Nanobody substitutions against an IS66 family transposase

The target was an IS66 family transposase from Lacrimispora, possibly a single domain of it.

Target sequence: MAKERSDDLKVAGCWSHARRRFAEIVKASEKNGPSTPGQKVAAEAVKRIAAIYHVDHMYEKSSDEERLDHRKNSVKPLVDAYFEWVKEYASKTGLDKSSKLAGALNYSLHQKQFLRVFLEDPEIPLDNNDAERSVR

Starting nanobody, numbered sequentially along the chain: QVQLVESGGGLVQAGGSLRLSCAASGYTSSIFLMGWYRQAPGKERELVAGIFLDYGSTYYADSVKGRFTISRDNAKNTVYLQMNSLKPEDTAVYYCAADVLTYTIKRYWGQGTQVTVSS

A model of the two together, with the target as the first chain:
């Protein structure tokens, strides 16, 4: 609530920000792909977010009613699984709390309520590249 | 480097069935998503169906739900699209796609296979 007023909703529901936190960790790997345990965890997060994008975008040209139905029946299970997965890794005792990985996991957990808003509102895009540039 | 080879396209009468296959080769261990797209003349390419290889979850466009089924073999290298109750509006070139994650996501495309549904 207060954060929405202070940030003019720029942070709310932006899956591109959540994905970027992990993508930066994956991008730091060798060109042969993730090699460290932390890079592999970040890669899994990137794959999970890509799945959410892919499924949601199948219906982006559909009616609002069809999009909402699709979001509740097909997208929501992926979103729920994502947050359960993130919660599991963020709570591991071996996780360095100062690491970029811990920061990326905790960003998603702290923003969970805003990241889930699109599931209830077909007008809210998942891939909101204009979220930081637009007052909607 | 991933190569995708589609097969199974052809001419079929409305109400008929076809089964498309897509065999992946090369660096297949990093593929996490495979799917089918189609493009009719004068239209944009559209996603038809997808399968997430790690989870086995499948997804369909509304226009094909209940008629088309995507599946894969146990080896994860081949995906299939079973197309039943075909309609003339299903006429298109069908493309297989695979998404690979290394340090970035890259999508590979097959050459396409023509499906023509006559009334």
């Amino acid at each position: 609530m207060a954060k929405e007023r202070s940030d003019d909703l720029k942070v709310a529901g932006c899956w591109s920000h959540a994905r970027r936190r992990f993508a930066e960790i994956v991008k730091a790997s060798e060109k042969n792909g993730p090699s460290t345990p932390g890079q592999k965890v970040a890669a899994e997060a990137v794959k999970r977010i890509a799945a959410i994008y892919h499924v949601d975008h199948m219906y982006e040209k559909s009616s609002d009613e069809e999009r909402l139905d699709h979001r509740k029946n097909s997208v929501k299970p992926l979103v729920d699984a994502y947050f359960e997965w993130v919660k599991e890794y963020a709570s591991k005792t071996g996780l360095d709390k100062s690491s970029k990985l811990a920061g990326a996991l905790n960003y998603s957990l702290h923003q969970k309520q805003f990241l889930r808003v699109f599931l209830e509102d077909p007008e809210i895009p998942l891939d909101n590249n204009d979220a930081e540039r637009s007052v909607r | 480097q991933v190569q995708l080879v589609e097969s199974g396209g052809g001419l079929v009468q409305a109400g008929g069935s076809l089964r498309l296959s897509c065999a992946a080769s090369g660096y297949t261990s990093s593929i996490f998503l495979m799917g089918w797209y189609r493009q009719a003349p004068g239209k944009e390419r559209e996603l038809v169906a997808g399968i997430f290889l790690d989870y086995g979850s499948t997804y369909y466009a509304d226009s094909v739900k209940g008629r088309f089924t995507i599946s894969r073999d146990n080896a994860k290298n081949t995906v299939y699209l079973q197309m039943n109750s075909l309609k003339p509006e299903d006429t298109a070139v069908y493309y297989c796609a695979a998404d690979v994650l290394t340090y970035t996501i890259k999508r590979y495309w097959g050459q396409g296979t023509q499906v023509t549904v006559s009334s």

All structures and binding outcomes here were predicted by computation, and none was measured.

1. R107K. In CDR3 of the binder, R107 only grazed target H54. The substitution was expected to leave the complex unchanged, and the starting design remained the parent (the best design so far). K107 held no lasting contact with the target, so the arginine's slight touch probably contributed little.

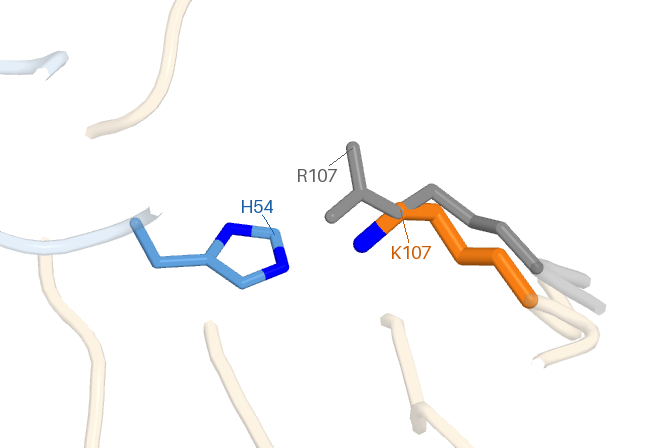
R107K beside target H54, with the old side chain in gray, the new one in orange and target residues in blue. In every panel, a dashed line is a polar contact in that particular model; the text counts only contacts that most of the models share.

2. L33Q. Binder L33, in CDR1, rested against H54 on a target helix. Predicted binding with L33Q worsened sharply, and the parent was kept. The mutant could not be placed reliably on the target. Glutamine puts a polar amide where leucine offered hydrocarbon, which may suit the face of the histidine ring poorly.

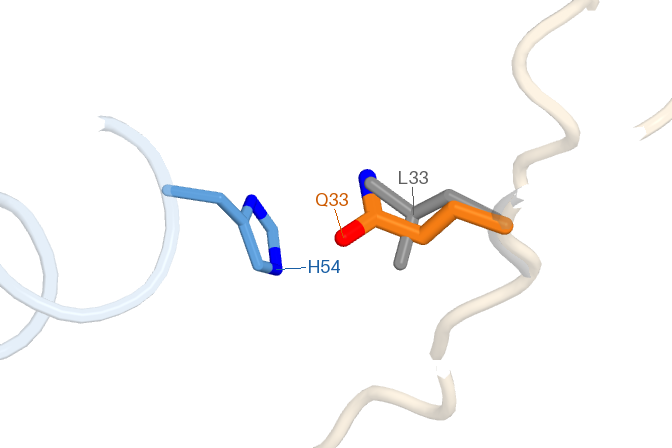
L33Q overlaid on the parent's pose, with target H54.

3. Y55L. Binder Y55, in CDR2, lay against target R48. With Y55L, modelled affinity held steady, and the parent stayed. L55 only brushed target E44 and R48, while binder R107 gained a hydrogen bond to target H54. The aromatic ring seemed dispensable, although the new bond may have offset a small loss.

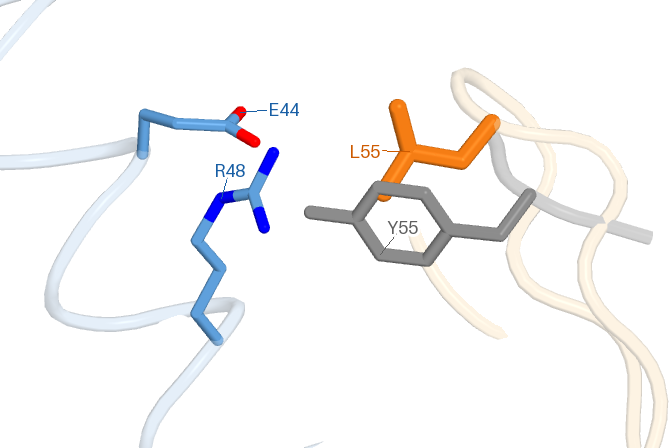
Y55L with target E44 and R48.

4. Y55M. This mutant replaced the same binder tyrosine, which leaned on target R48, with methionine. It was predicted to be a weaker binder than the parent and was dropped. Its position on the target was uncertain, so no contacts explained why methionine fared worse than leucine. The greater flexibility of an unbranched side chain was one possibility.

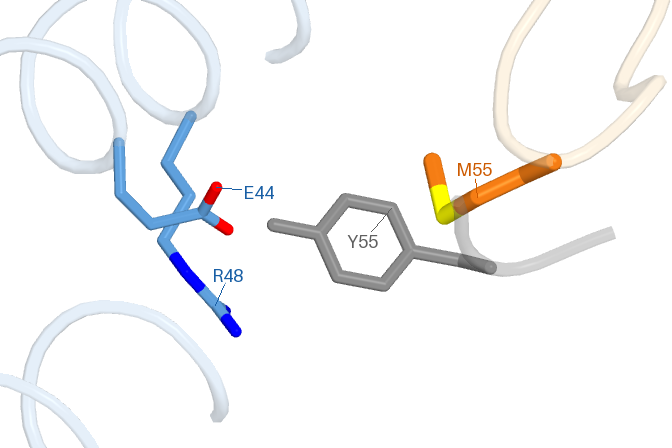
Y55M with target E44 and R48.

5. F32I. In CDR1, binder F32 covered target K47 and A50. In summary, F32I was a large predicted setback, and it was not kept. No dependable model of the complex emerged. A flat phenyl ring can lie across a lysine's hydrocarbon stem and a neighbouring alanine, and the shorter, branched isoleucine probably could not span both.

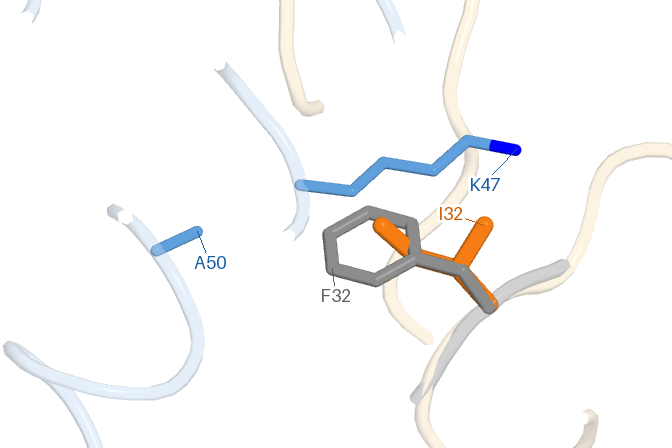
F32I overlaid on the parent's pose, with target K47 and A50.

6. G50R. Binder G50, in CDR2, had no side chain and no persistent contact with the target. G50R was expected to weaken the complex greatly, so the parent stood. The mutant had no well-defined binding mode. A long, charged arginine was probably hard to accommodate opposite target H54, V55 and M58, where it could lose contact with water.

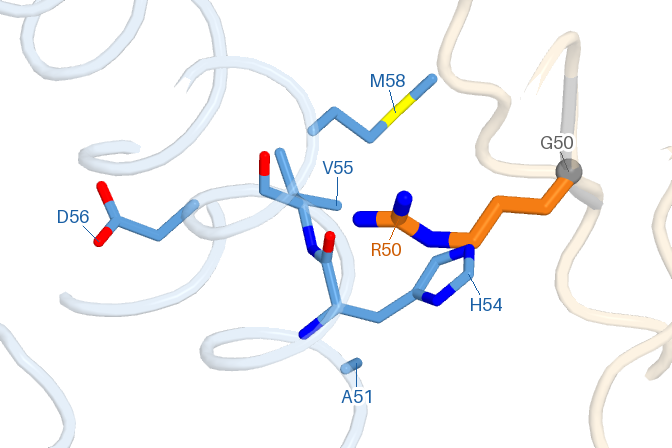
G50R overlaid on the parent's pose, with target A51, H54, V55, D56 and M58.

7. F32W. Tryptophan replaced the binder phenylalanine that sat over target K47 and A50. Computed binding worsened, though less than with isoleucine, and the substitution was discarded. The placement of this mutant was also unreliable. The two substitutions together suggested that an aromatic ring helped here, but that the larger indole fitted less well than phenyl.

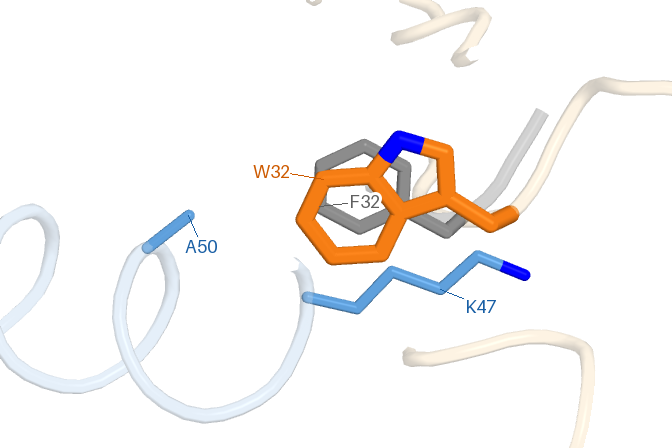
F32W with target K47 and A50.

8. F52E. Binder F52, in CDR2, packed against target A51 and H54. With glutamate there, predicted affinity fell steeply, and the parent was retained. The model did not settle on a credible complex. The likely cost was exchanging nonpolar packing for a carboxylate, which is expensive to bury against an alanine.

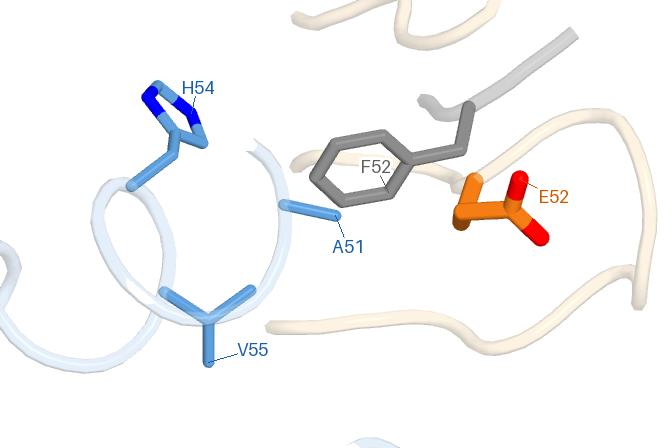
F52E with target A51, H54 and V55.

9. G50L. This mutant put leucine at the binder's CDR2 glycine, which had made no regular target contact. It was predicted to bind far more strongly than the parent and became the new parent. L50 packed against target H54, and binder D99 gained a hydrogen bond to the same histidine. Binder L47 lost its contact with target H54, and binder L101 lost its contact with target V46. Leucine probably filled space that glycine had left empty, without the length or charge of arginine.

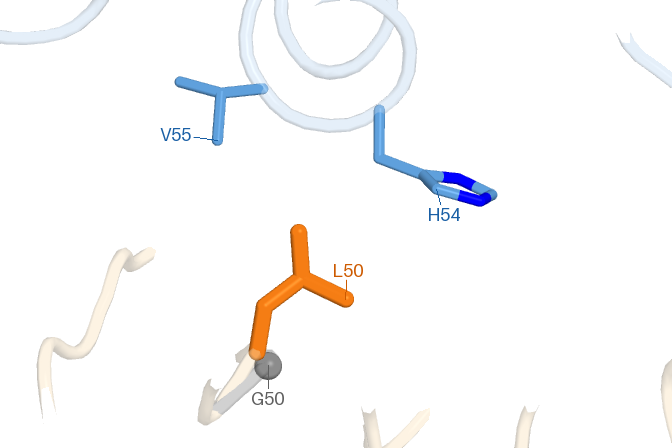
G50L with target H54 and V55.

10. I105V. In the G50L parent, binder I105 of CDR3 packed against target V46. Overall, I105V was a predicted setback and was not carried forward. V105 scarcely reached target V46, and the backbone hydrogen bond from binder Y60 to target Y59 disappeared. Removing one carbon apparently left the side chain too short to pack well.

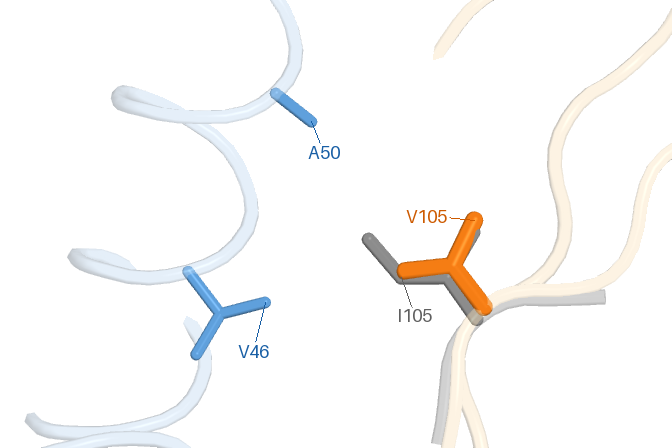
I105V with target V46 and A50.

11. I105Y. The same binder isoleucine, in contact with target V46, was changed to tyrosine. The substitution was expected to strengthen the complex, and G50L+I105Y became the parent. Y105 packed against target V46 and A50 and hydrogen-bonded to H54. Binder L101 regained target V46 and binder Y103 picked up target K27, while binder Y55 lost a hydrogen bond it had made to target R48 in the previous parent. Reach seemed to matter here: valine fell short, whereas tyrosine could cover the nonpolar side of the helix and still present a hydroxyl to the histidine.

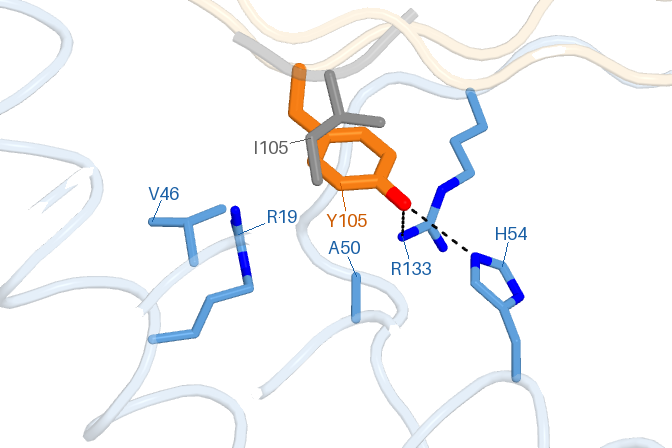
I105Y with target R19, V46, A50, H54 and R133.

12. T102E. Binder T102, in CDR3, lightly touched target V26 and the loop residues K31, N32, G33 and P34. Predicted binding held with T102E, and the parent did not change. E102 only skimmed target V26 and P34, and binder Y55 recovered its hydrogen bond to target R48. No salt bridge to target K31 appeared, so a nearby opposite charge was evidently not enough at this loosely engaged position.

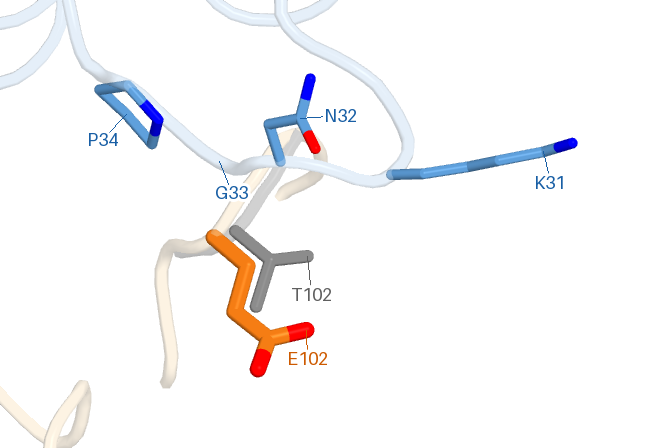
T102E with target K31, N32, G33 and P34.

13. F52I. In the current parent, binder F52 packed against target A51 but no longer against H54. With isoleucine in its place, modelled affinity rose, and G50L+F52I+I105Y became the parent. I52 kept the contact with target A51 and added one with target L78. Taken with the glutamate mutant, this suggested a need for nonpolar character rather than an aromatic ring. The compact, branched side chain may also have fitted better alongside binder L50.

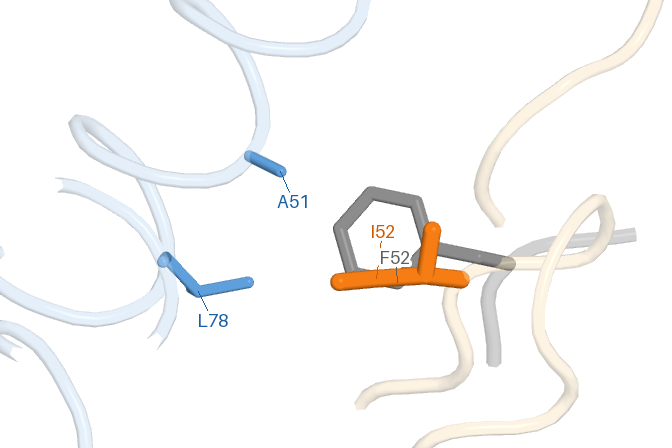
F52I with target A51 and L78.

14. L101M. Binder L101, in CDR3, sat against target A43, V46 and K47. The L101M mutant was predicted to bind about as well as the parent and was not adopted. M101 kept these contacts and extended to target V26, while binder L33 gained contact with target A51. Either hydrophobic side chain seemed adequate, and the added contacts brought no clear benefit.

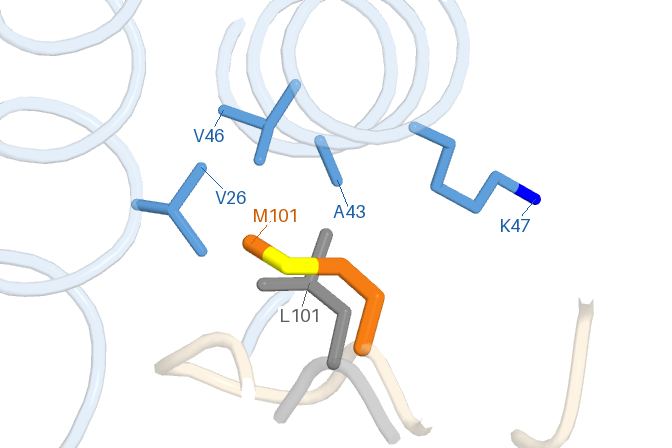
L101M with target V26, A43, V46 and K47.

15. L33I. Binder L33 still rested on target H54 when it was exchanged for its isomer. On balance, L33I was a neutral change in predicted binding, and leucine was retained. I33 packed against target A51 as well as H54, and binder R107 gained a hydrogen bond to target H54. Set against the glutamine mutant, this implied that hydrophobicity mattered more here than the position of the branch.

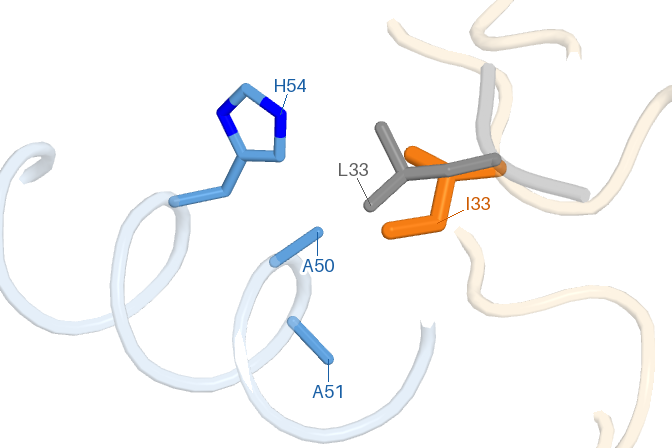
L33I with target A50, A51 and H54.

16. L50F. Binder L50, packed against target H54, was enlarged to phenylalanine. L50F was expected to weaken the complex severely, and the parent was kept. The mutant gave no trustworthy docked structure. The rigid ring may have been too bulky for a space that leucine filled, which would also fit the result with arginine.

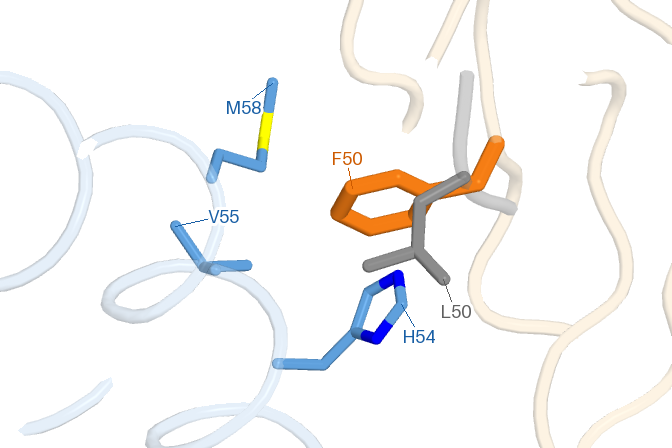
L50F with target H54, V55 and M58.

The best design overall was G50L+F52I+I105Y. It was predicted to bind far better than the starting nanobody, and its interface was modelled with confidence.

Final sequence: QVQLVESGGGLVQAGGSLRLSCAASGYTSSIFLMGWYRQAPGKERELVALIILDYGSTYYADSVKGRFTISRDNAKNTVYLQMNSLKPEDTAVYYCAADVLTYTYKRYWGQGTQVTVSS

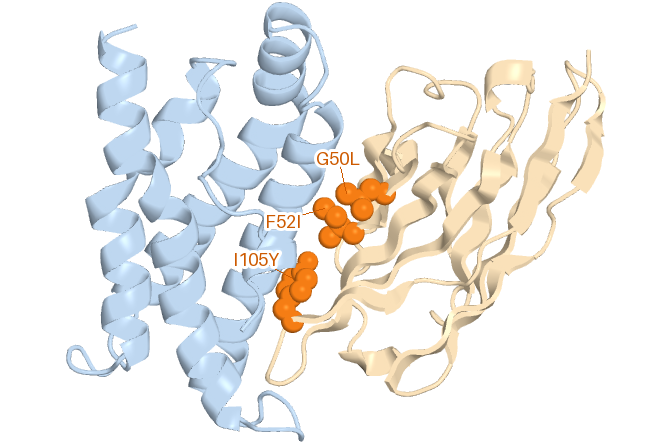
The whole final complex, with the target in pale blue, the binder in pale orange and the side chains that differ from the start as orange spheres.

The predictions favored a binder that closely covered the target's helical face from A43 to M58, above all around H54. In the final model, binder L33 and L50 packed against that histidine, while binder D99 and Y105 hydrogen-bonded to it. The largest predicted gain came from a medium-sized aliphatic side chain, leucine, at binder position 50. Binder position 52 did best with isoleucine against target A51 and L78. Position 105 did best with tyrosine, which in the final model packed against target A50 and V135. Phenylalanine was preferred at binder position 32, over target K47 and A50. Leucine or isoleucine served at binder position 33, and leucine or methionine at 101.

Other contacts were modelled but never tested by substitution. Binder E44 and D54 formed salt bridges with target K61 and K47, respectively. Binder L47 and Y59 packed against target M58, and binder Y103 lay against target K27, E30 and K31. Binder D54 also sat near the like charge of target E44, as did binder D62 near target E66.

The predictions argued against polar or charged replacements in the binder's packed core, as seen with glutamine at 33, arginine at 50 and glutamate at 52. They also disfavored too much bulk (phenylalanine at 50, tryptophan at 32), too little reach (isoleucine at 32, valine at 105) and, for unclear reasons, methionine at 55. The substitutions tried at the lightly engaged binder positions 102 and 107 made little difference. What the predictions favored most was nonpolar side chains of well-matched size along the helix, with hydrogen-bonding partners within reach of target H54.